Researcher: The target is a helix-turn-helix domain-containing protein from Brevundimonas sp., perhaps just one domain of it; such proteins typically bind DNA. The binder is a 76-residue minibinder.
Target sequence: MHFRPAANDVLVAEDLAFVQWFGVSAGRARVLSMLWRAQGEIVSASCFGLSRRSVYVYVSELRMALDPGAIHTRSKSGYALTQSGLDECRAALGAMHRWWSSEAAESRSLAA
Starting binder sequence: SRRDELLSELLDQWVRRLERQARRAPDDPRVLRDVLDIFRLLRAFLVQEGAPEELIADAGEYVRKYEEALRRAEAA

Predicted complex (target, then binder):
């Protein structure tokens, strides 16, 4: 079963977290968000709105940013996050949420 | 509102970070495109979250600033 992208509103927040935590471009963050939304299910290369070559390059760069074992290639041009990749994305989203909470508290304190 | 204040602080922090990045390489099209793409993402996020119109407009000004900078850098 291939993942189909949701409306972009949820992906935008995840894209920002991945840009911040992994230091990747917005385009690579979008690919990672789609893999994250699929929760380990295979996402066809055709689902990313990019050429197959571009997807290949983006996935290679994501492996460098996360780790070599974070993304599994399935035969016939599909990709999925491994458990290691899911754990890293979960950590990034959690760190972004905690960062938001910390900045809000500091802003209130400083505004005094 | 409190949520509007958080969205404003998010934009402020990203502006500081992205403008520092751009100043370190002011004529590099790759750096400028990376900065531009993140400002576009920030504006989209503010729209999605229903931020005040003036905050969305502020983000839009940064998008236009870096679109122009990128055009100049690519023309050189």
């Amino acid at each position: 079963m291939h993942f189909r992208p949701a409306a972009n509103d949820v992906l935008v927040a995840e894209d920002l977290a991945f840009v911040q935590w992994f230091g990747v471009s917005a385009g690579r963050a979008r690919v990672l968000s789609m893999l994250w939304r699929a929760q380990g299910e295979i996402v066809s290369a055709s689902c990313f709105g990019l050429s197959r070559r571009s997807v290949y390059v983006y996935v290679s760069e994501l492996r460098m940013a996360l780790d070599p074992g974070a993304i599994h290639t399935r035969s016939k041009s599909g990709y999925a996050l491994t458990q290691s990749g899911l754990d890293e994305c979960r950590a990034a989203l959690g760190a972004m949420h905690r960062w938001w909470s910390s900045e809000a508290a500091e802003s209130r304190s400083l505004a005094a | 509102s409190r949520r509007d204040e958080l969205l404003s602080e998010l934009l402020d922090q990203w502006v500081r970070r992205l403008e520092r990045q751009a100043r370190r390489a002011p004529d590099d099209p790759r750096v400028l495109r990376d900065v531009l793409d993140i400002f576009r993402l920030l504006r989209a996020f503010l729209v999605q979250e229903g931020a005040p119109e003036e905050l969305i407009a502020d983000a839009g000004e940064y998008v236009r600033k870096y679109e122009e900078a990128l055009r100049r850098a690519e023309a050189a």
Where is the site, and how far can the answers be trusted?

Modeller: The site joins a target helix running from Asp9 to Gln20 with the chain's end, from Trp99 to Ala111, plus Ser25 and Ala26. It mixes greasy side chains with polar ones. Poses and rankings alike are computed by a structure prediction model; no experiment has checked them. The starting binder has no reliable predicted pose. Each round alters the parent sequence, the best so far, and a change is kept only if it ranks better.

Researcher: Round 1 is Trp14→Tyr + Leu41→Gln, in binder helices 1 and 2. After it, is the binder predicted to bind more or less avidly?

Modeller: Less avidly, by prediction, so the parent sequence stays. Neither version docks reliably, so no contact explains the drop. Gln41 is polar where Leu41 is greasy, which may cost packing, but the two substitutions can't be separated.

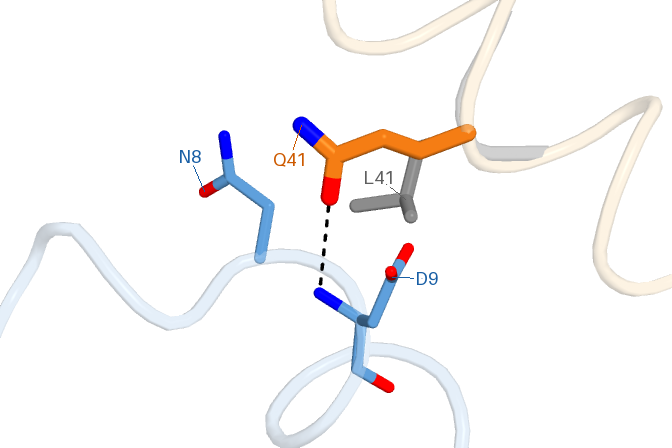
Close-up of Leu41→Gln with target residues Asn8 and Asp9; the old side chain is gray, the new one orange and the target blue. In every panel, a dashed line is a polar contact in that particular model; the text goes by what most predictions agree on, which may be fewer bonds.

Researcher: Round 2 is Leu41→Ile + Phe45→Trp, both in helix 2. Classify the predicted effect on affinity: enhancing, neutral or detrimental?

Modeller: Detrimental, the model suggests, and the parent sequence is unchanged. There is still no dependable pose on either side. Both new residues remain hydrophobic, so lost greasiness isn't the issue; altered shape could be, though that is a guess.

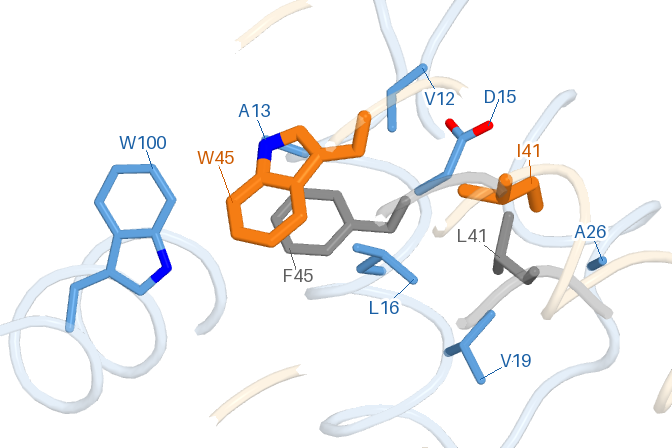
Close-up of Leu41→Ile + Phe45→Trp with target residues Val12, Ala13, Asp15, Leu16, Val19, Ala26 and Trp100.

Researcher: Round 3 is Ile38→Pro + Leu41→Ile, again in helix 2. Does it damage the predicted interface?

Modeller: Yes, predicted binding likely suffers, and neither substitution is kept. Contacts can't be read with confidence before or after. Proline usually disrupts a helix, so Pro38 may disturb the binder's own fold.

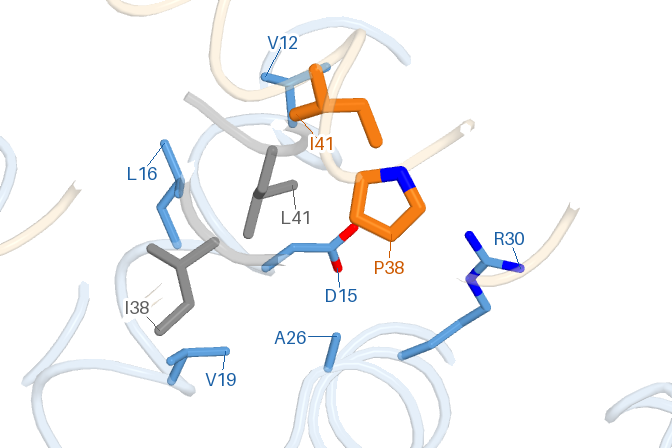
Close-up of Ile38→Pro + Leu41→Ile with target residues Val12, Asp15, Leu16, Val19, Ala26 and Arg30.

Researcher: Round 4 is Leu6→Ile in helix 1 + Leu41→Ala in helix 2. Does it improve predicted complementarity?

Modeller: No, binding is predicted to worsen, and the parent sequence carries on as it was. Without a trustworthy pose, the contacts are silent. Ala41 is much smaller than leucine and may leave a gap, but Ile6 changes alongside it.

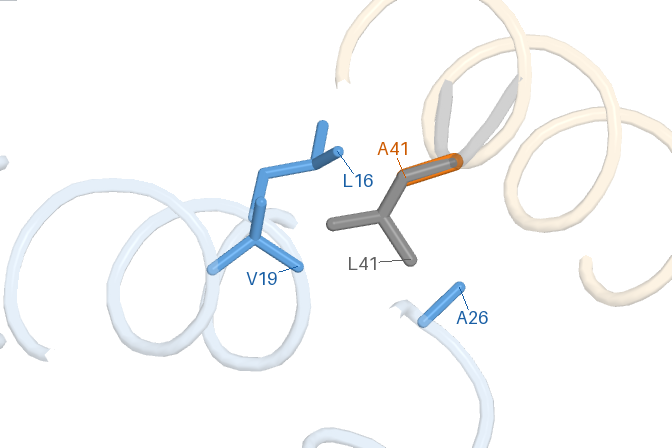
Close-up of Leu41→Ala with target residues Leu16, Val19 and Ala26.

Researcher: Round 5 is Gln13→Glu in helix 1 + Leu41→Trp in helix 2. Is predicted binding more or less avid?

Modeller: Less avid, according to the model, so both are dropped. The docking is unresolved in both versions. Trp41 is far bulkier than leucine and might not fit, while Glu13 adds a negative charge; nothing here tells them apart.

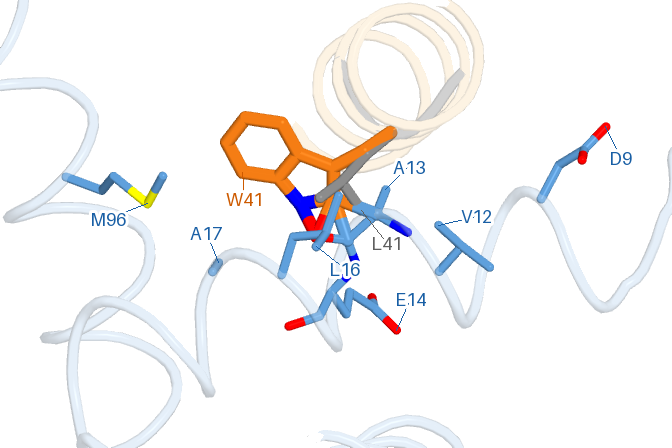
Close-up of Leu41→Trp with target residues Asp9, Val12, Ala13, Glu14, Leu16, Ala17 and Met96.

Researcher: Round 6 is Arg2→Phe + Arg17→Tyr in helix 1, with Asp37→Tyr in helix 2. Enhancing, neutral or detrimental?

Modeller: Detrimental, by prediction; the parent sequence holds. Three charged residues become aromatic at once, and with no reliable pose the contacts don't say which matters. The loss of charge may be part of it.

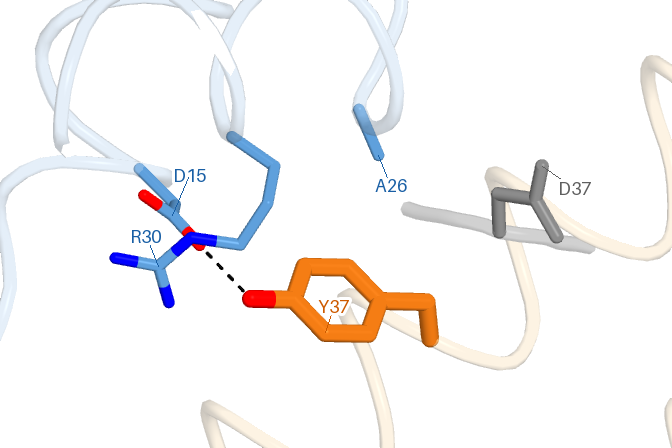
Close-up of Asp37→Tyr with target residues Asp15, Ala26 and Arg30.

Researcher: Round 7 is Leu6→Gln + Leu7→Phe, neighbours in helix 1. Does the pair damage the predicted interface?

Modeller: No, it likely benefits predicted binding, and both join the parent sequence. A confident pose now appears. Gln6 hydrogen-bonds to the backbone of the target's Trp99 and to Ser102, and lies against Trp99 and Trp100. Phe7 sits against Trp100. Plausibly, an amide and a ring suit this polar and aromatic patch, though the pair can't be split.

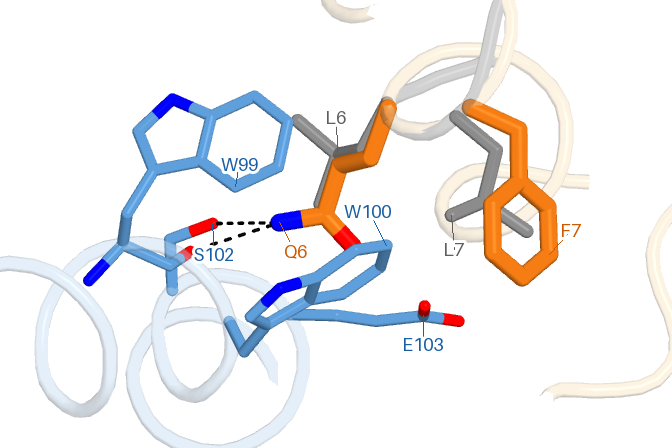
Close-up of Leu6→Gln + Leu7→Phe with target residues Trp99, Trp100, Ser102 and Glu103.

Researcher: Round 8 is Arg2→Lys + Trp14→Phe, both in helix 1. Does predicted complementarity improve?

Modeller: Yes, and by a large margin in the predictions; both are carried forward. Arg2 only grazes the target's Glu103, and Lys2 makes no lasting contact. Trp14 rests against Val19 and Gln20, while Phe14 reaches Leu16 as well. Elsewhere, binder Gln13 gains a hydrogen bond to Gln20, and Arg17 gains one to the backbone of Val19 plus contact with Gly23. The smaller ring may simply fit better.

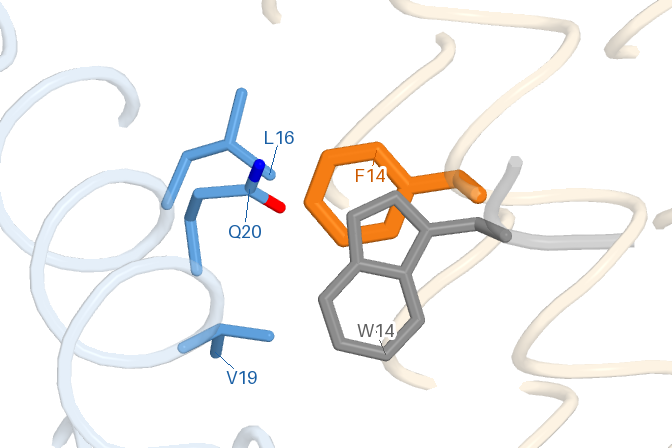
Close-up of Trp14→Phe with target residues Leu16, Val19 and Gln20.

Researcher: Round 9 is Gln6→Pro + Glu9→Gln in helix 1, with Leu41→Tyr in helix 2. More or less avid?

Modeller: Far less avid, the model predicts, so none is kept. In the parent sequence, Gln6 bonds to the backbone of Trp99, Glu9 has no steady contact, and Leu41 nestles against the target's Val12, Asp15 and Leu16. The reliable pose vanishes. Pro6 can't offer glutamine's side-chain hydrogen bond, which may contribute, but Tyr41 is also a suspect.

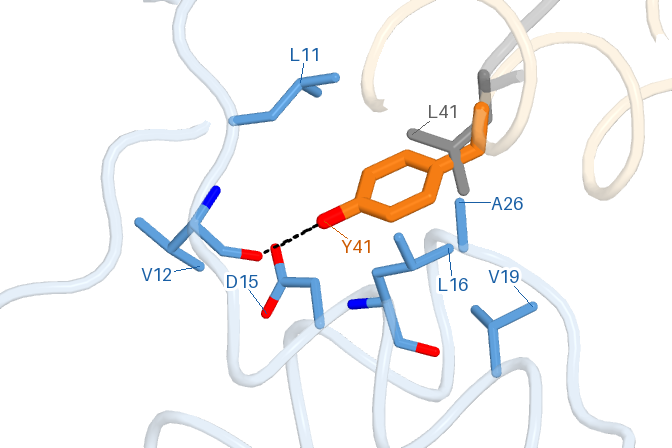
Close-up of Leu41→Tyr with target residues Leu11, Val12, Asp15, Leu16, Val19 and Ala26.

Researcher: Round 10 is Leu10→Gln in helix 1 + Arg33→Gln in helix 2. How would you classify its predicted effect?

Modeller: Strongly detrimental, by prediction, and the parent sequence stays. Yet Gln10 keeps Leu10's contact with Trp99 and adds a hydrogen bond to it; residue 33 touches nothing steadily either way. The pose shifts: Arg3 swaps Trp100 for a salt bridge with Glu106, while Gln6 and Gln13 lose their hydrogen bonds to Trp99's backbone and Gln20. Those losses may outweigh the gains.

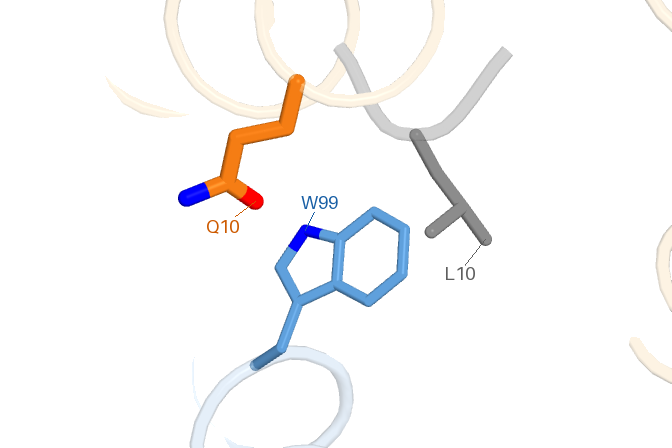
Close-up of Leu10→Gln with target residue Trp99.

Researcher: Round 11 is Phe7→Trp + Leu10→Trp in helix 1, with Phe45→Met in helix 2. Is the predicted interface damaged?

Modeller: Yes, predicted binding likely suffers badly, and all three are discarded. Before, Phe7 meets Trp100, Leu10 meets Trp99, and Phe45 touches Val12, Ala13, Leu16, Met96 and Trp100. After, no pose is dependable. Two bulky tryptophans could crowd the site, and Met45 lacks a ring; the blame can't be divided.

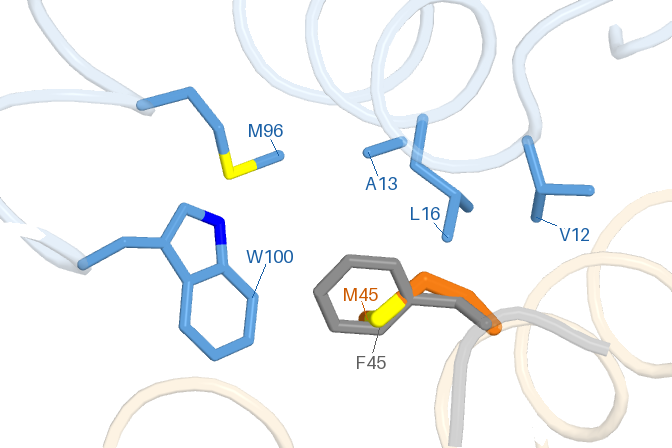
Close-up of Phe45→Met with target residues Val12, Ala13, Leu16, Met96 and Trp100.

Researcher: Round 12 is Phe14→Met in helix 1 + Ala44→Ile in helix 2. Better predicted complementarity?

Modeller: No, predicted binding worsens, so Phe14 and Ala44 remain. Met14 keeps Val19 and Gln20 but loses Leu16. Ile44 settles firmly against Val12, which Ala44 only brushes. That extra contact doesn't rescue the pair; the missing aromatic ring at 14 may be why.

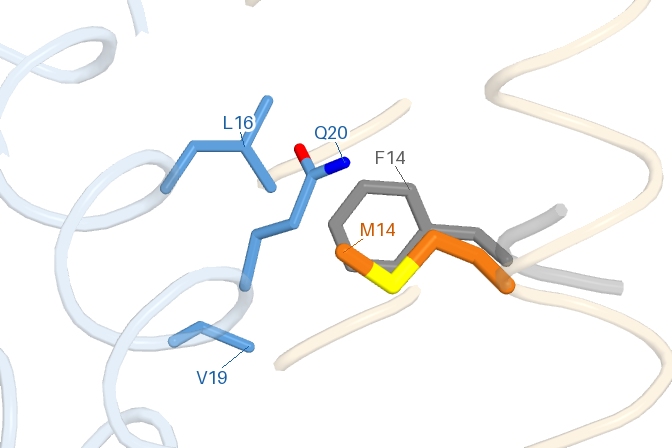
Close-up of Phe14→Met with target residues Leu16, Val19 and Gln20.

Researcher: Round 13 is Gln6→Leu + Gln13→Glu, both in helix 1. More or less avid?

Modeller: Less avid, by prediction; both glutamines stay. Leu6 gives up the hydrogen bond to Trp99's backbone and just skims Trp99 and Trp100. Glu13 loses the bond to Gln20, and Arg17 leaves Gly23. Leucine's side chain can't hydrogen-bond, a likely part of the cost.

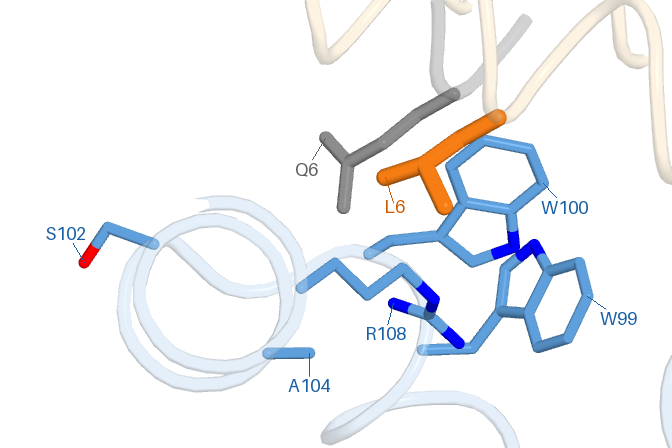
Close-up of Gln6→Leu with target residues Trp99, Trp100, Ser102, Ala104 and Arg108.

Researcher: Round 14 is Arg16→Trp in helix 1 + Arg30→Trp in helix 2. Enhancing, neutral or detrimental?

Modeller: Detrimental, the model predicts, and the arginines stay. Neither position has a steady target contact before or after, so the contacts don't explain the result.

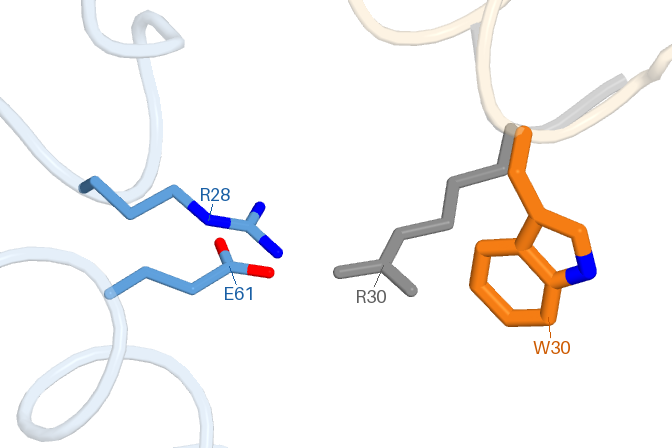
Close-up of Arg30→Trp with target residues Arg28 and Glu61.

Researcher: Round 15 is Leu10→Gln + Leu11→Phe, side by side in helix 1. Does this damage the predicted interface?

Modeller: No, predicted binding likely benefits, and both enter the parent sequence. Gln10 touches Trp100 as well as Trp99, and Phe11 lightly meets Trp100 where Leu11 has no steady contact. Leu42 also reaches Trp100, and Arg17 bonds to Gln20's backbone. In exchange, Arg3 leaves Trp100, Gln13 loses its bond to Gln20, and Arg17 leaves Gly23. Fuller cover of Trp100 may help. Gln10 fares badly in round 10, so its company seems to matter.

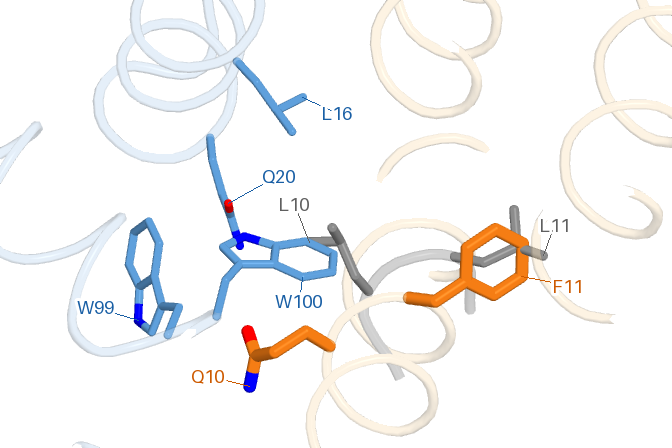
Close-up of Leu10→Gln + Leu11→Phe with target residues Leu16, Gln20, Trp99 and Trp100.

Researcher: Round 16 is Phe14→Tyr in helix 1, Asp27→Arg in a loop and Arg33→Gln in helix 2. Is predicted complementarity improved?

Modeller: Yes, it is predicted to improve, and all three are kept. Tyr14 holds Gln20 but leaves Leu16 and Val19; residues 27 and 33 have no steady contact before or after. As the pose shifts, Gln10 gains a hydrogen bond to Trp99's backbone and Gln13 moves against Trp99. Gln6 and Arg17 lose their backbone bonds, and Phe45 leaves Met96. Gln10 may be taking over from Gln6, but no single substitution earns the credit.

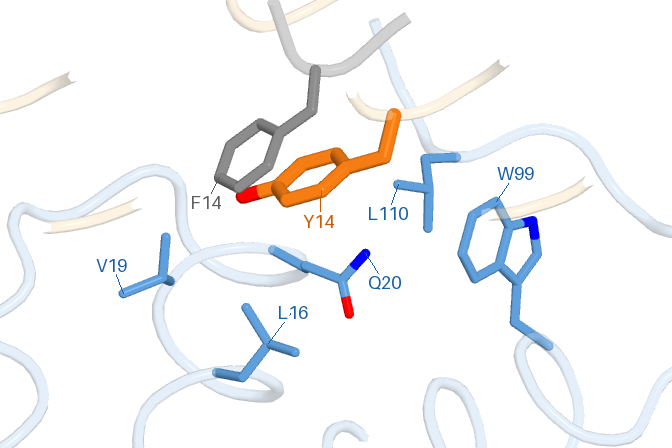
Close-up of Phe14→Tyr with target residues Leu16, Val19, Gln20, Trp99 and Leu110.

Researcher: Round 17 is Phe7→Asn + Gln10→His, both in helix 1. More or less avid?

Modeller: Far less avid, by prediction, so Phe7 and Gln10 stay. Asn7 gives up Trp100 for faint contact with Ala95 and Trp99. His10 loses the backbone bond and scarcely meets Trp99. Gln13 and Leu42 also lose their tryptophan contacts. Phe45 regains Met96, and Leu46 and Glu49 reach Trp100, apparently without compensating. Asn7 is small and polar, a poor stand-in for a ring beside Trp100.

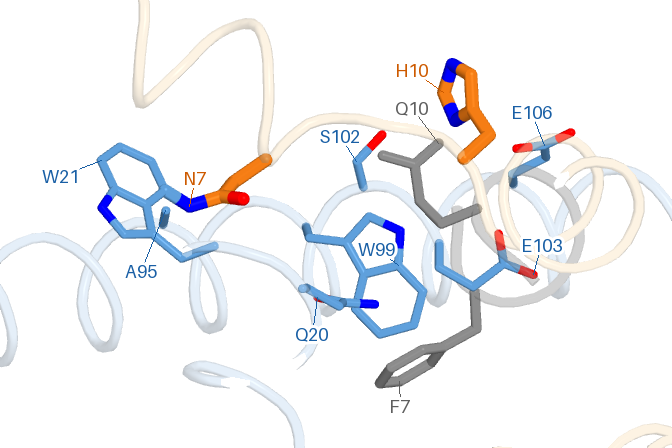
Close-up of Phe7→Asn + Gln10→His with target residues Gln20, Trp21, Ala95, Trp99, Ser102, Glu103 and Glu106.

Researcher: Round 18 is Gln10→Leu + Phe11→Leu + Tyr14→Phe, all in helix 1. How is its effect classified?

Modeller: Strongly detrimental, by prediction, and none is kept. Leu10 still meets Trp99 but loses the backbone bond and Trp100; Leu11 has no steady contact. Phe14 regains Leu16 and Val19, Arg3 regains Trp100, and Gln13 and Arg17 regain hydrogen bonds to Gln20 and Val19's backbone. Gln13 and Leu42 leave the tryptophans. Losing Gln10's amide may matter most, though three changes come together.

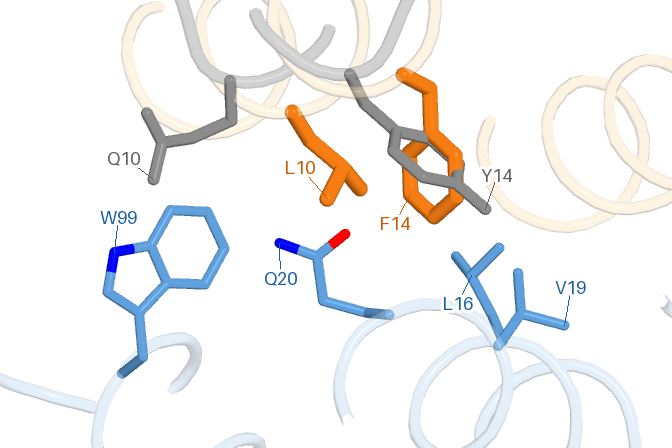
Close-up of Gln10→Leu + Tyr14→Phe with target residues Leu16, Val19, Gln20 and Trp99.

Researcher: Which sequence is best overall?

Modeller: The one from round 16, ranked far better than the start, with a confident predicted interface.
Final binder sequence: SKRDEQFSEQFDQYVRRLERQARRAPRDPRVLQDVLDIFRLLRAFLVQEGAPEELIADAGEYVRKYEEALRRAEAA

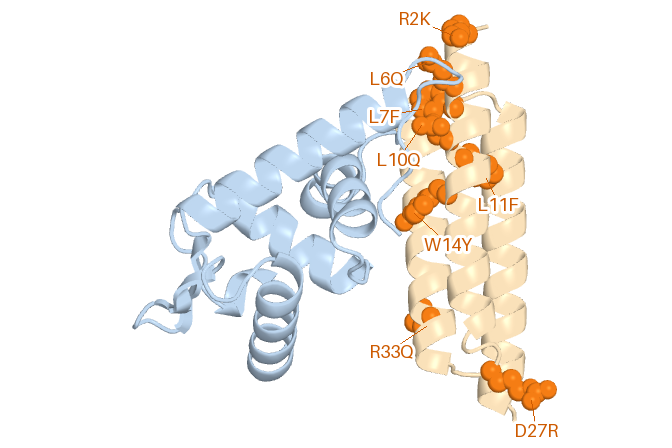
The whole final complex, with the target pale blue, the binder pale orange and the side chains that differ from the start as orange spheres.

Researcher: So what does this target want from a binder?

Modeller: The predictions favor two helices sharing the work. In helix 1, they favor Phe7 against Trp100, with Trp and Asn both losing in company. They favor glutamine at 10, bonded to Trp99's backbone, although it succeeds only in some settings. Gln6 beats leucine and proline in mixed rounds, and ends beside Ser102. Position 14 favors a ring of modest size, Phe or Tyr, near Gln20.

In helix 2, Leu41 fills the space by Val12, Asp15 and Leu16; Gln, Ile, Ala, Trp and Tyr all rank worse there, always with partners. Phe45 covers Ala13, Leu16 and Trp100, and neither Trp nor Met replaces it well. Leu42 adds cover on Trp100.

What to avoid, more tentatively, is proline within either helix, a swap of Leu41, and loss of the polar link to Trp99's backbone. Added contacts alone don't guarantee a better prediction, and residues that touch nothing, such as 27 and 33, remain unexplained.